# Minibinder mutations against a DUF2493 domain-containing protein

The starting design was a 90-residue minibinder against a DUF2493 domain-containing protein from metagenomes.

Target sequence: MRMRVLICGSRNWKEEDVIPEYRIEEYIKTLPPNAVIVHGAAPGADTVADRVARERGHTVIEFKANWTLYGDAAGPIRNQEMLDIGKPDRVVAFHEDIVNSVGTKDMIARARKAMLPVEMFNG

Starting design: MSEEEEELVPVPLSAEELEELFRKPPVESRRDGSGTEPLVRVEGRGFVVYRDDKRITFVLPNGLEIIADRNPENAEELIRAIDEYLRRRQ

Modelled complex:
């Protein structure tokens, strides 16, 4: 019943990059009040989405990668778990350069393989 | 692959590994007073639940953490999804 949105994106967006933060906020404002936000607990887009969603009263589900156990594989494992356990209805990516990204590109590829809608915002 | 799924033997995360994850303090960035205690006993397998005043944290047998707002609907949905996930994976 509740819309479930997986948000991912750049790990490099900081507060001085007003445009990325503003776009995440604008997007979240369009969601139904009971929408659920799923994200990977990374710096950048995930952190902004977490803050904005909580300020607006949305349910948030965070998936923390276990870098200690899995090293470089931790991100991809966590991304798949977000699909398998988080069960999002769509994936939305906020990244300035998706083609050269690692984590965001991986998340998009998995979402498309799962036949989920993907929206991309690059600045 | 389908034959292994039919057996549905839970992949054992050793009790020692799970208890070690449970006993270890959270990452150093946590606030003091985070003394989490299991509030939800999940029969079956093999994940641990911590709760503080705002969040519920599920620790899977593979050591990954899922953190959600303390909301009964979230907890029930997540437990069901985690059970399904663990049943399918080996």
């Amino acid at each position: 019943m509740r819309m479930r949105v997986l948000i991912c994106g750049s790990r490099n967006w900081k507060e001085e990059d007003v445009i990325p933060e503003y776009r995440i906020e604008e997007y979240i404002k369009t969601l139904p009040p009971n929408a659920v936000i799923v994200h990977g607990a990374a710096p950048g887009a995930d952190t902004v989405a977490d803050r904005v969603a909580r300020e607006r009263g949305h349910t948030v589900i965070e998936f923390k990668a276990n870098w200690t156990l899995y090293g470089d594989a931790a991100g991809p494992i966590r991304n798949q778990e977000m699909l398998d356990i988080g069960k999002p209805d769509r994936v939305v990516a906020f990244h300035e350069d998706i083609v050269n990204s690692v984590g965001t590109k991986d998340m998009i590829a998995r979402a498309r393989k799962a036949m989920l809608p993907v929206e991309m915002f690059n600045g | 692959m389908s034959e292994e799924e039919e057996e549905l033997v839970p992949v054992p995360l050793s009790a020692e590994e799970l208890e070690e994850l449970f006993r270890k303090p959270p990452v150093e960035s946590r606030r003091d007073g985070s003394g989490t205690e299991p509030l939800v006993r999940v029969e079956g397998r093999g994940f641990v639940v911590y709760r503080d005043d705002k969040r519920i944290t599920f620790v899977l047998p593979n050591g990954l953490e899922i953190i959600a707002d303390r909301n009964p609907e979230n907890a029930e949905e997540l437990i069901r999804a985690i059970d399904e996930y663990l049943r399918r994976r080996q």

Binder strand 5 paired with the target strand carrying E62 and K64. Binder helix 3 lay across target I61 and I85 and formed salt bridges with target R2, R4 and K87, while the loop before strand 5 reached target Y70 and E81.

All structures and outcomes here were computed, so they are predictions of binding rather than measurements. Each trial mutated the binder and was compared with the working design, the best one up to that point.

## 1. N62I

Binder N62, in the loop before strand 5, hydrogen-bonded to target E81 and made a backbone hydrogen bond to target Y70. With isoleucine there, the modelled interaction got weaker, and the mutation was dropped. The bond to Y70 survived, but the one to E81 was lost, probably because a hydrocarbon side chain has nothing to donate to a carboxylate.

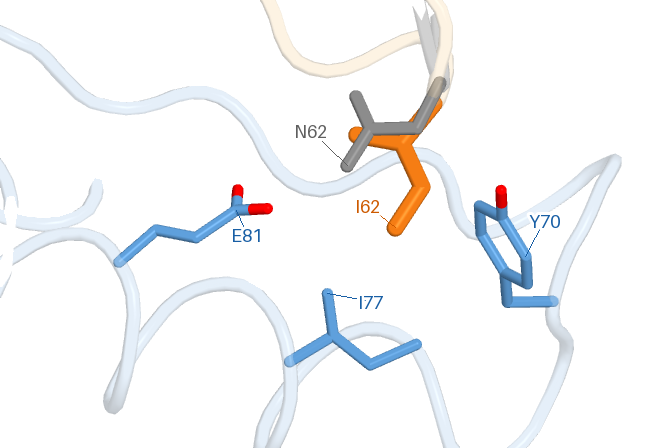
N62I, with the old side chain in gray, the new one in orange and target Y70, I77 and E81 in blue. Only one of the repeated predictions is pictured each time, with dashes for its possible hydrogen bonds; the text follows the consensus of the predictions, so the two can differ.

## 2. N74I

In helix 3, binder N74 hydrogen-bonded to target R2. Changing it to isoleucine gave a predicted gain, and N74I entered the working design. I74 packed against target I61, as binder A68 now did too, and binder D69 met target T59. Covering the nonpolar I61 was apparently worth more than the hydrogen bond.

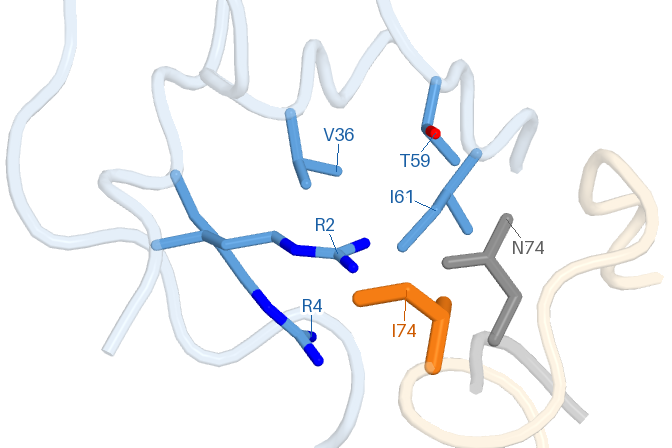
N74I among target R2, R4, V36, T59 and I61.

## 3. T36R and E37P

Binder loop residues T36 and E37 had no lasting contact with the target. Their replacement by arginine and proline was predicted to be neutral and was not kept. The new residues also stayed clear of the target, which may explain why such different chemistry mattered so little.

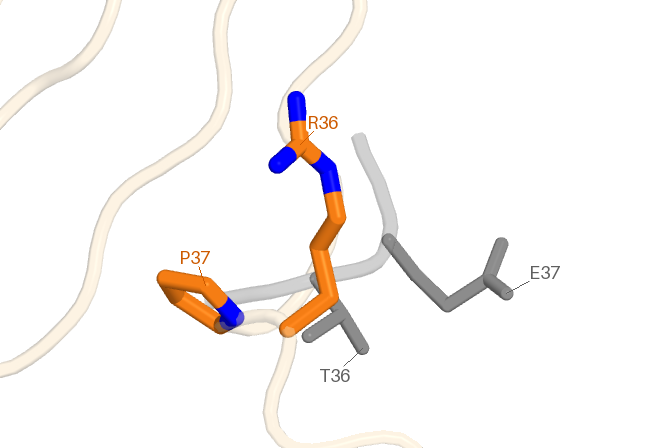
T36R and E37P, with no target residue close enough to draw.

## 4. L64N

Binder L64, on strand 5, rested against target E81. The asparagine variant was expected to be a stronger binder and became the working design. N64 still packed there, and added hydrogen bonds to E81 and to the backbone of target N66. An amide probably suited this polar patch better than leucine, even though hydrogen bonds from binder G63 to target N66 and from binder Y85 to target E81 disappeared.

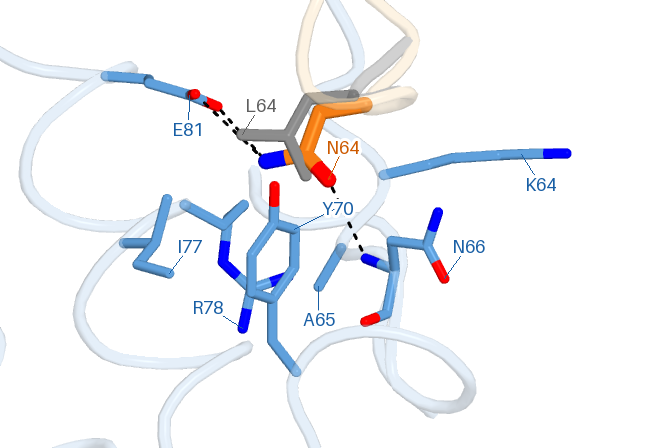
L64N with nearby target residues, including A65, N66 and E81.

## 5. E19I

Binder E19 sat in helix 2 without steady target contact. Isoleucine in its place was predicted to be beneficial and was carried forward. I19 did not engage the target either, although binder N64 now packed against target A65. The effect was presumably indirect, and the contacts did not establish its cause.

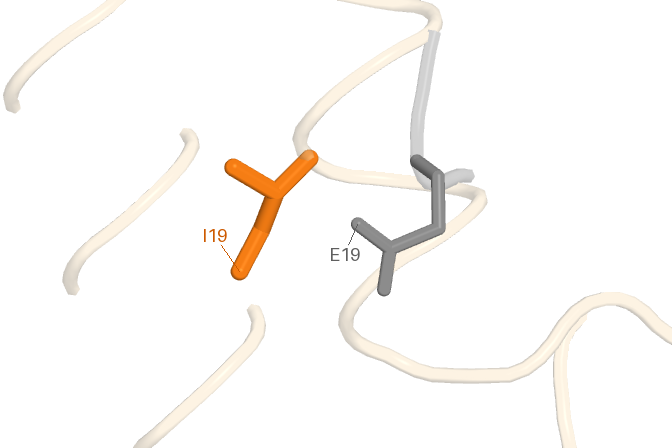
E19I, with the old binder laid onto the new pose and no target residue within drawing range.

## 6. E73I and E84D

These helix 3 mutations replaced binder E73, which formed a salt bridge with target R2, and binder E84, which formed one with target K87. The modelled interaction stayed about the same, and neither was adopted. I73 only grazed R2, and the shorter D84 had no steady partner. Both bridges may have contributed little, as is common for ion pairs that compete with water.

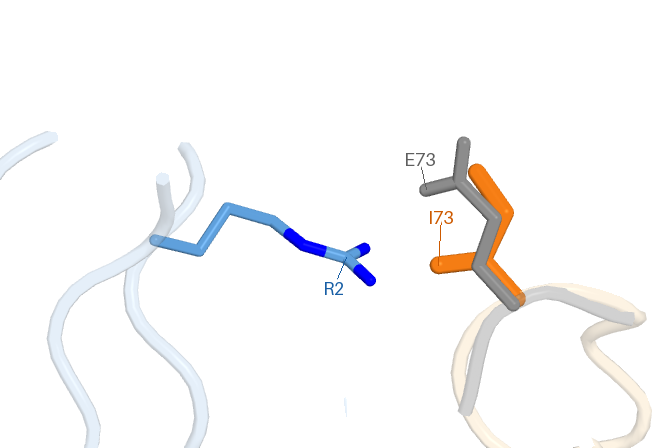
E73I beside target R2.

## 7. G46I

Binder G46, in strand 3, made no steady contact with the target. Mutation to isoleucine gave a predicted loss, so glycine stayed. I46 gained no contact that could explain this. A branched side chain may have strained the binder's own fold where glycine had fitted.

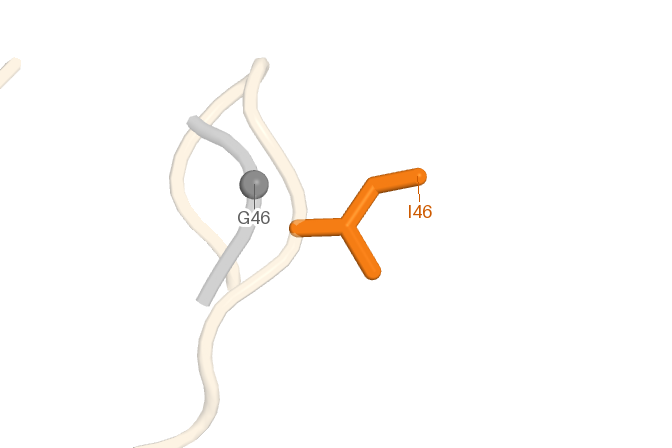
G46I, with no target residue near enough to show.

## 8. L60Q and N62Y

Binder L60, on strand 4, packed against target E81, while binder N62 hydrogen-bonded to E81 and both packed against and bonded to target Y70. The double mutant was expected to be a much weaker binder and was discarded. Q60 formed a hydrogen bond to E81, but Y62 retained only the backbone bond to Y70. The loss of the E81 bond at position 62 echoed N62I, and the ring may have been too bulky, though L60Q could have shared the blame.

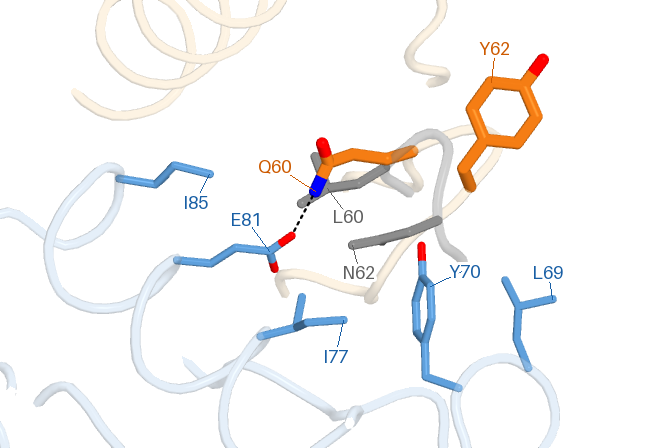
L60Q and N62Y near target L69, Y70, I77, E81 and I85.

## 9. N62S

Serine next replaced binder N62, the loop's link to target Y70 and E81. No clear gain or loss was predicted, and the working design kept asparagine. S62 preserved the hydrogen bonds to both, though not the packing against Y70. Elsewhere, binder L60 reached target I85 and binder D69 lost its bonds to target V60. A small hydroxyl seemed able to stand in for the amide, suggesting that the bond to E81 was what mattered here.

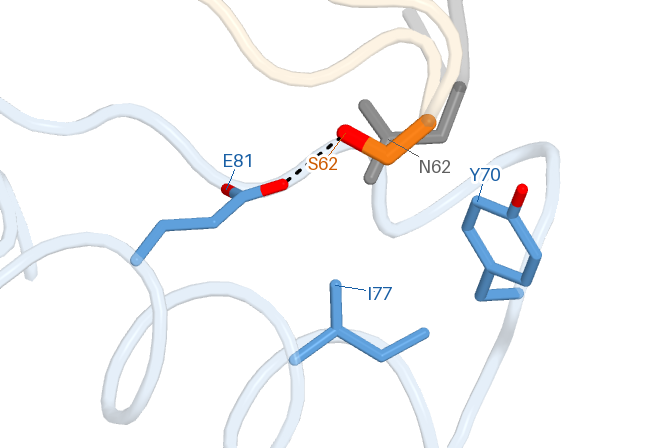
N62S beside target Y70, I77 and E81.

## 10. E77A

Binder E77, in helix 3, formed salt bridges with target R2 and R4. Trimming it to alanine was predicted to be neutral, and the change was not retained. A77 scarcely reached R4, and binder E73 also lost its bridge to R2. Charge pairing with these arginines again looked dispensable.

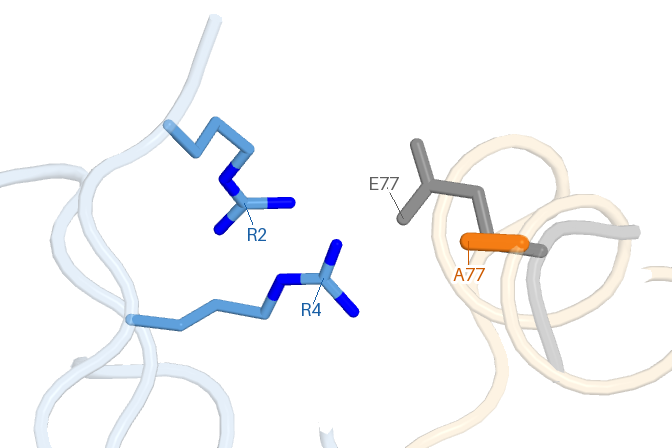
E77A facing target R2 and R4.

## 11. V40Y and V59I

Binder V40 in strand 2 and V59 in strand 4 both lacked steady target contacts. With tyrosine and isoleucine in their places, the modelled interaction got stronger, and both joined the working design. Neither new residue engaged the target, and binder N64 lost its packing against target A65, so the contacts did not explain the gain. The larger side chains may have firmed up the binder's sheet, but their separate effects were unknown.

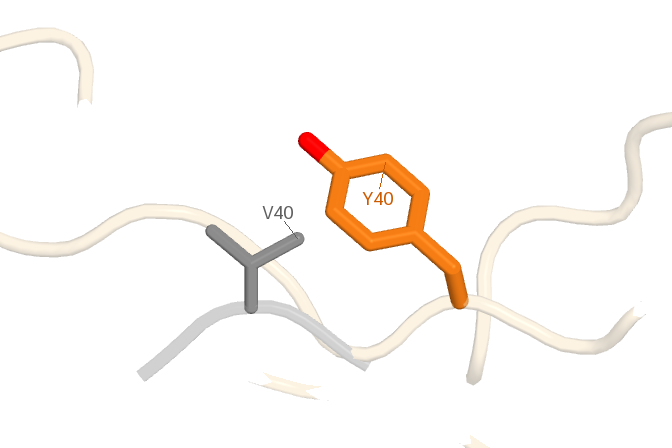
V40Y, with the old binder laid onto the new pose and no target residue close enough to appear.

## 12. N62M and E84R

Binder N62 held target Y70 and E81, and binder E84 paired with target K87. Together, methionine and arginine were expected to hurt, and they were rejected. M62 lost the hydrogen bonds and only brushed target N66, L69 and Y70, while R84 put a positive charge near K87. Binder G63 regained its bond to target N66, but binder L60 and A81 came away from target E81 and K87, respectively. Lost hydrogen bonding, charge repulsion or both could have been responsible.

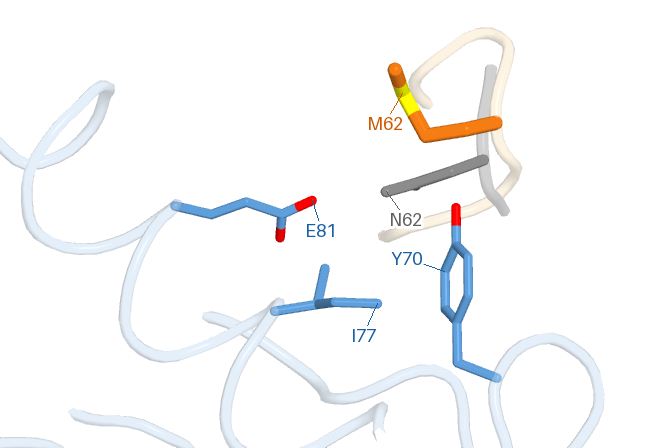
N62M near target Y70, I77 and E81.

## 13. D69W and L78N

Binder D69, on strand 5, formed a salt bridge with target R54 and hydrogen bonds with the backbone of target V60. Binder L78, in helix 3, packed against target I61. Mutating them to tryptophan and asparagine was predicted to be deleterious, and the working design stood. W69 made only glancing contact with V60, as did N78 with target R4 and I61, although binder I74 reached target T59. The pair removed both a polar anchor and hydrophobic cover, and either might account for the result.

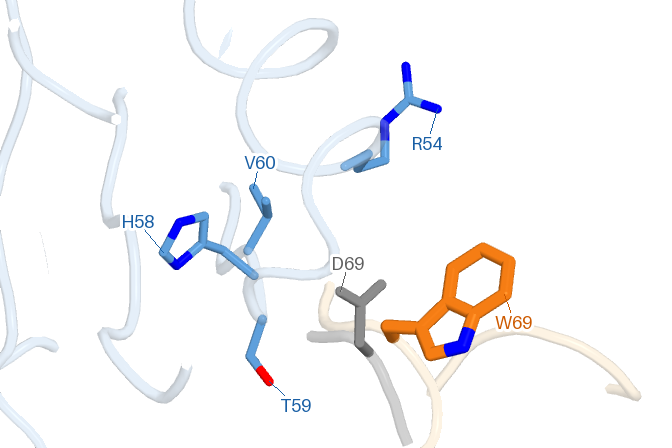
D69W with target R54, H58, T59 and V60.

## 14. E65K

Binder E65, on strand 5, paired with target K64 through the backbone. Lysine there made the modelled interaction weaker and was not kept. The backbone bond remained, binder N64 regained target A65, and binder A81 lost target K87. These shifts offered no clear explanation, though a positive side chain near target K64 may have been electrostatically unfavorable.

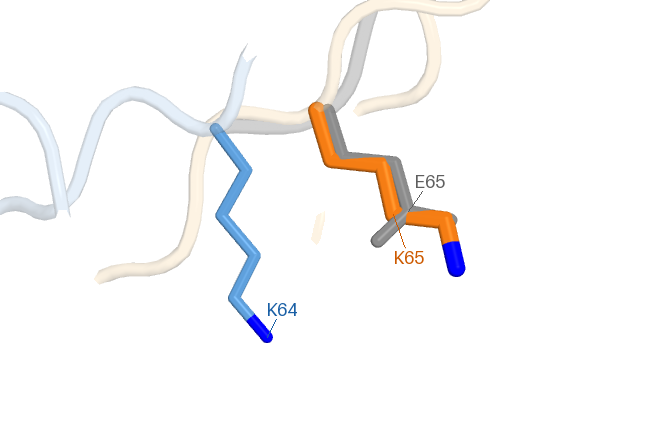
E65K opposite target K64.

## 15. R55K and E84D

Binder R55, on strand 4, lay near the like-charged target R54, and binder E84 bridged to target K87. Swapping in lysine and aspartate left predicted binding essentially unchanged, so both were set aside. K55 kept a positive charge beside R54, presumably preserving any repulsion. D84 again failed to hold K87, and binder A81 lost contact with it too, at little apparent cost.

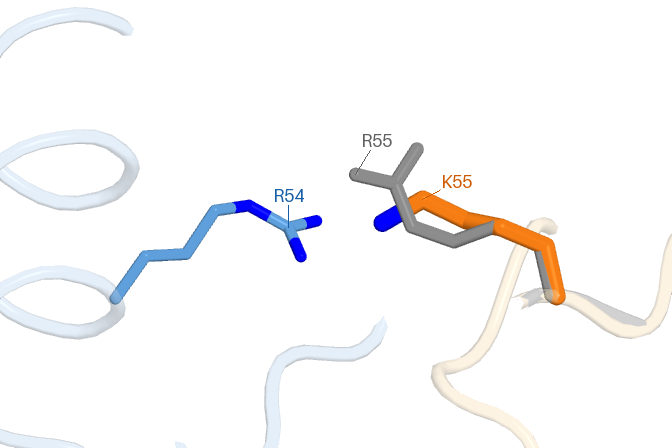
R55K next to target R54.

## 16. D69M and L78R

Binder D69, bonded to target R54 and V60, became methionine, and binder L78, packed against target I61, became arginine. The result was a large predicted loss, and neither was adopted. M69 merely packed against target T59. R78 still touched I61 and hydrogen-bonded to the backbone of target I85, but brought positive charge close to target R4. Binder I74 lost I61, binder E73 lost its bridge to target R2, and binder R55 no longer sat near R54. Charge intruding on the hydrophobic patch may have compounded the loss of the aspartate, though neither mutation was tested alone.

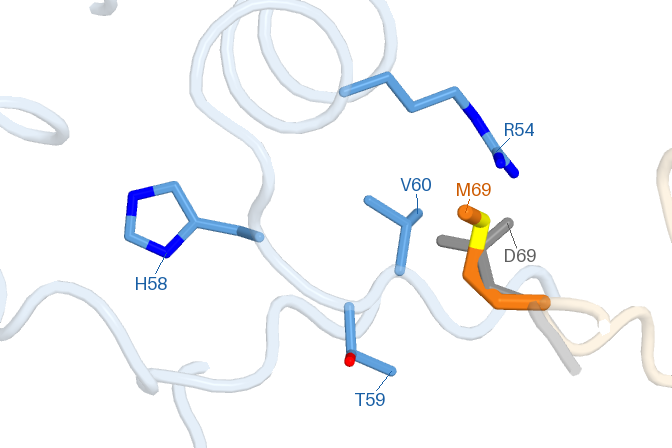
D69M with target R54, H58, T59 and V60.

## The final design and what the target wants

The best design came from trial 11 and carried E19I, V40Y, V59I, L64N and N74I. It was expected to be a much stronger binder than the start, and its interface was predicted with confidence.

Final design: MSEEEEELVPVPLSAEELIELFRKPPVESRRDGSGTEPLYRVEGRGFVVYRDDKRITFILPNGNEIIADRNPEIAEELIRAIDEYLRRRQ

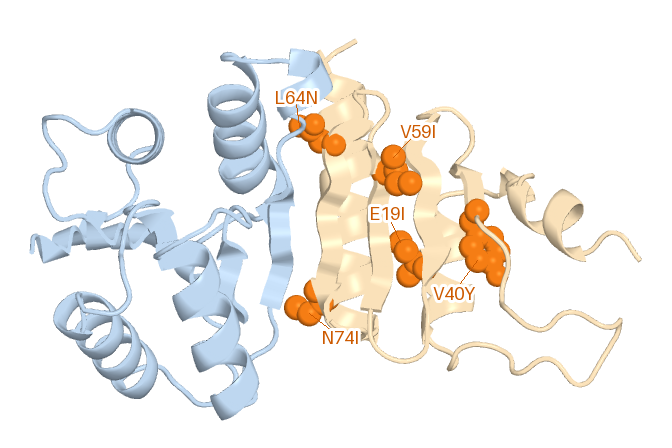
The final complex, with the target in pale blue, the binder in pale orange and side chains that differ from the start as orange spheres.

The predictions favored a binder that paired with the target's exposed strand, through the backbones of binder E65, I67 and D69, and covered the adjacent nonpolar surface. That meant hydrophobic residues at binder 74 and probably 78 over target I61. Binder I66, A81, I82 and Y85 packed around target I85 but were never varied.

Near target E81, the models preferred compact hydrogen-bond donors: asparagine at binder 64, and asparagine or serine at 62. Aspartate at binder 69, facing target R54 and V60, looked worth keeping, although it was only changed together with L78. Salt bridges from binder 73, 77 and 84 appeared optional.

The predictions argued against hydrophobic or bulky residues at binder 62, lysine at 65 and, less certainly, arginine at 78 or 84, close to target R4 and K87. Away from the interface, they favored binder I19 and the Y40 and I59 pair, and disfavored isoleucine in place of G46.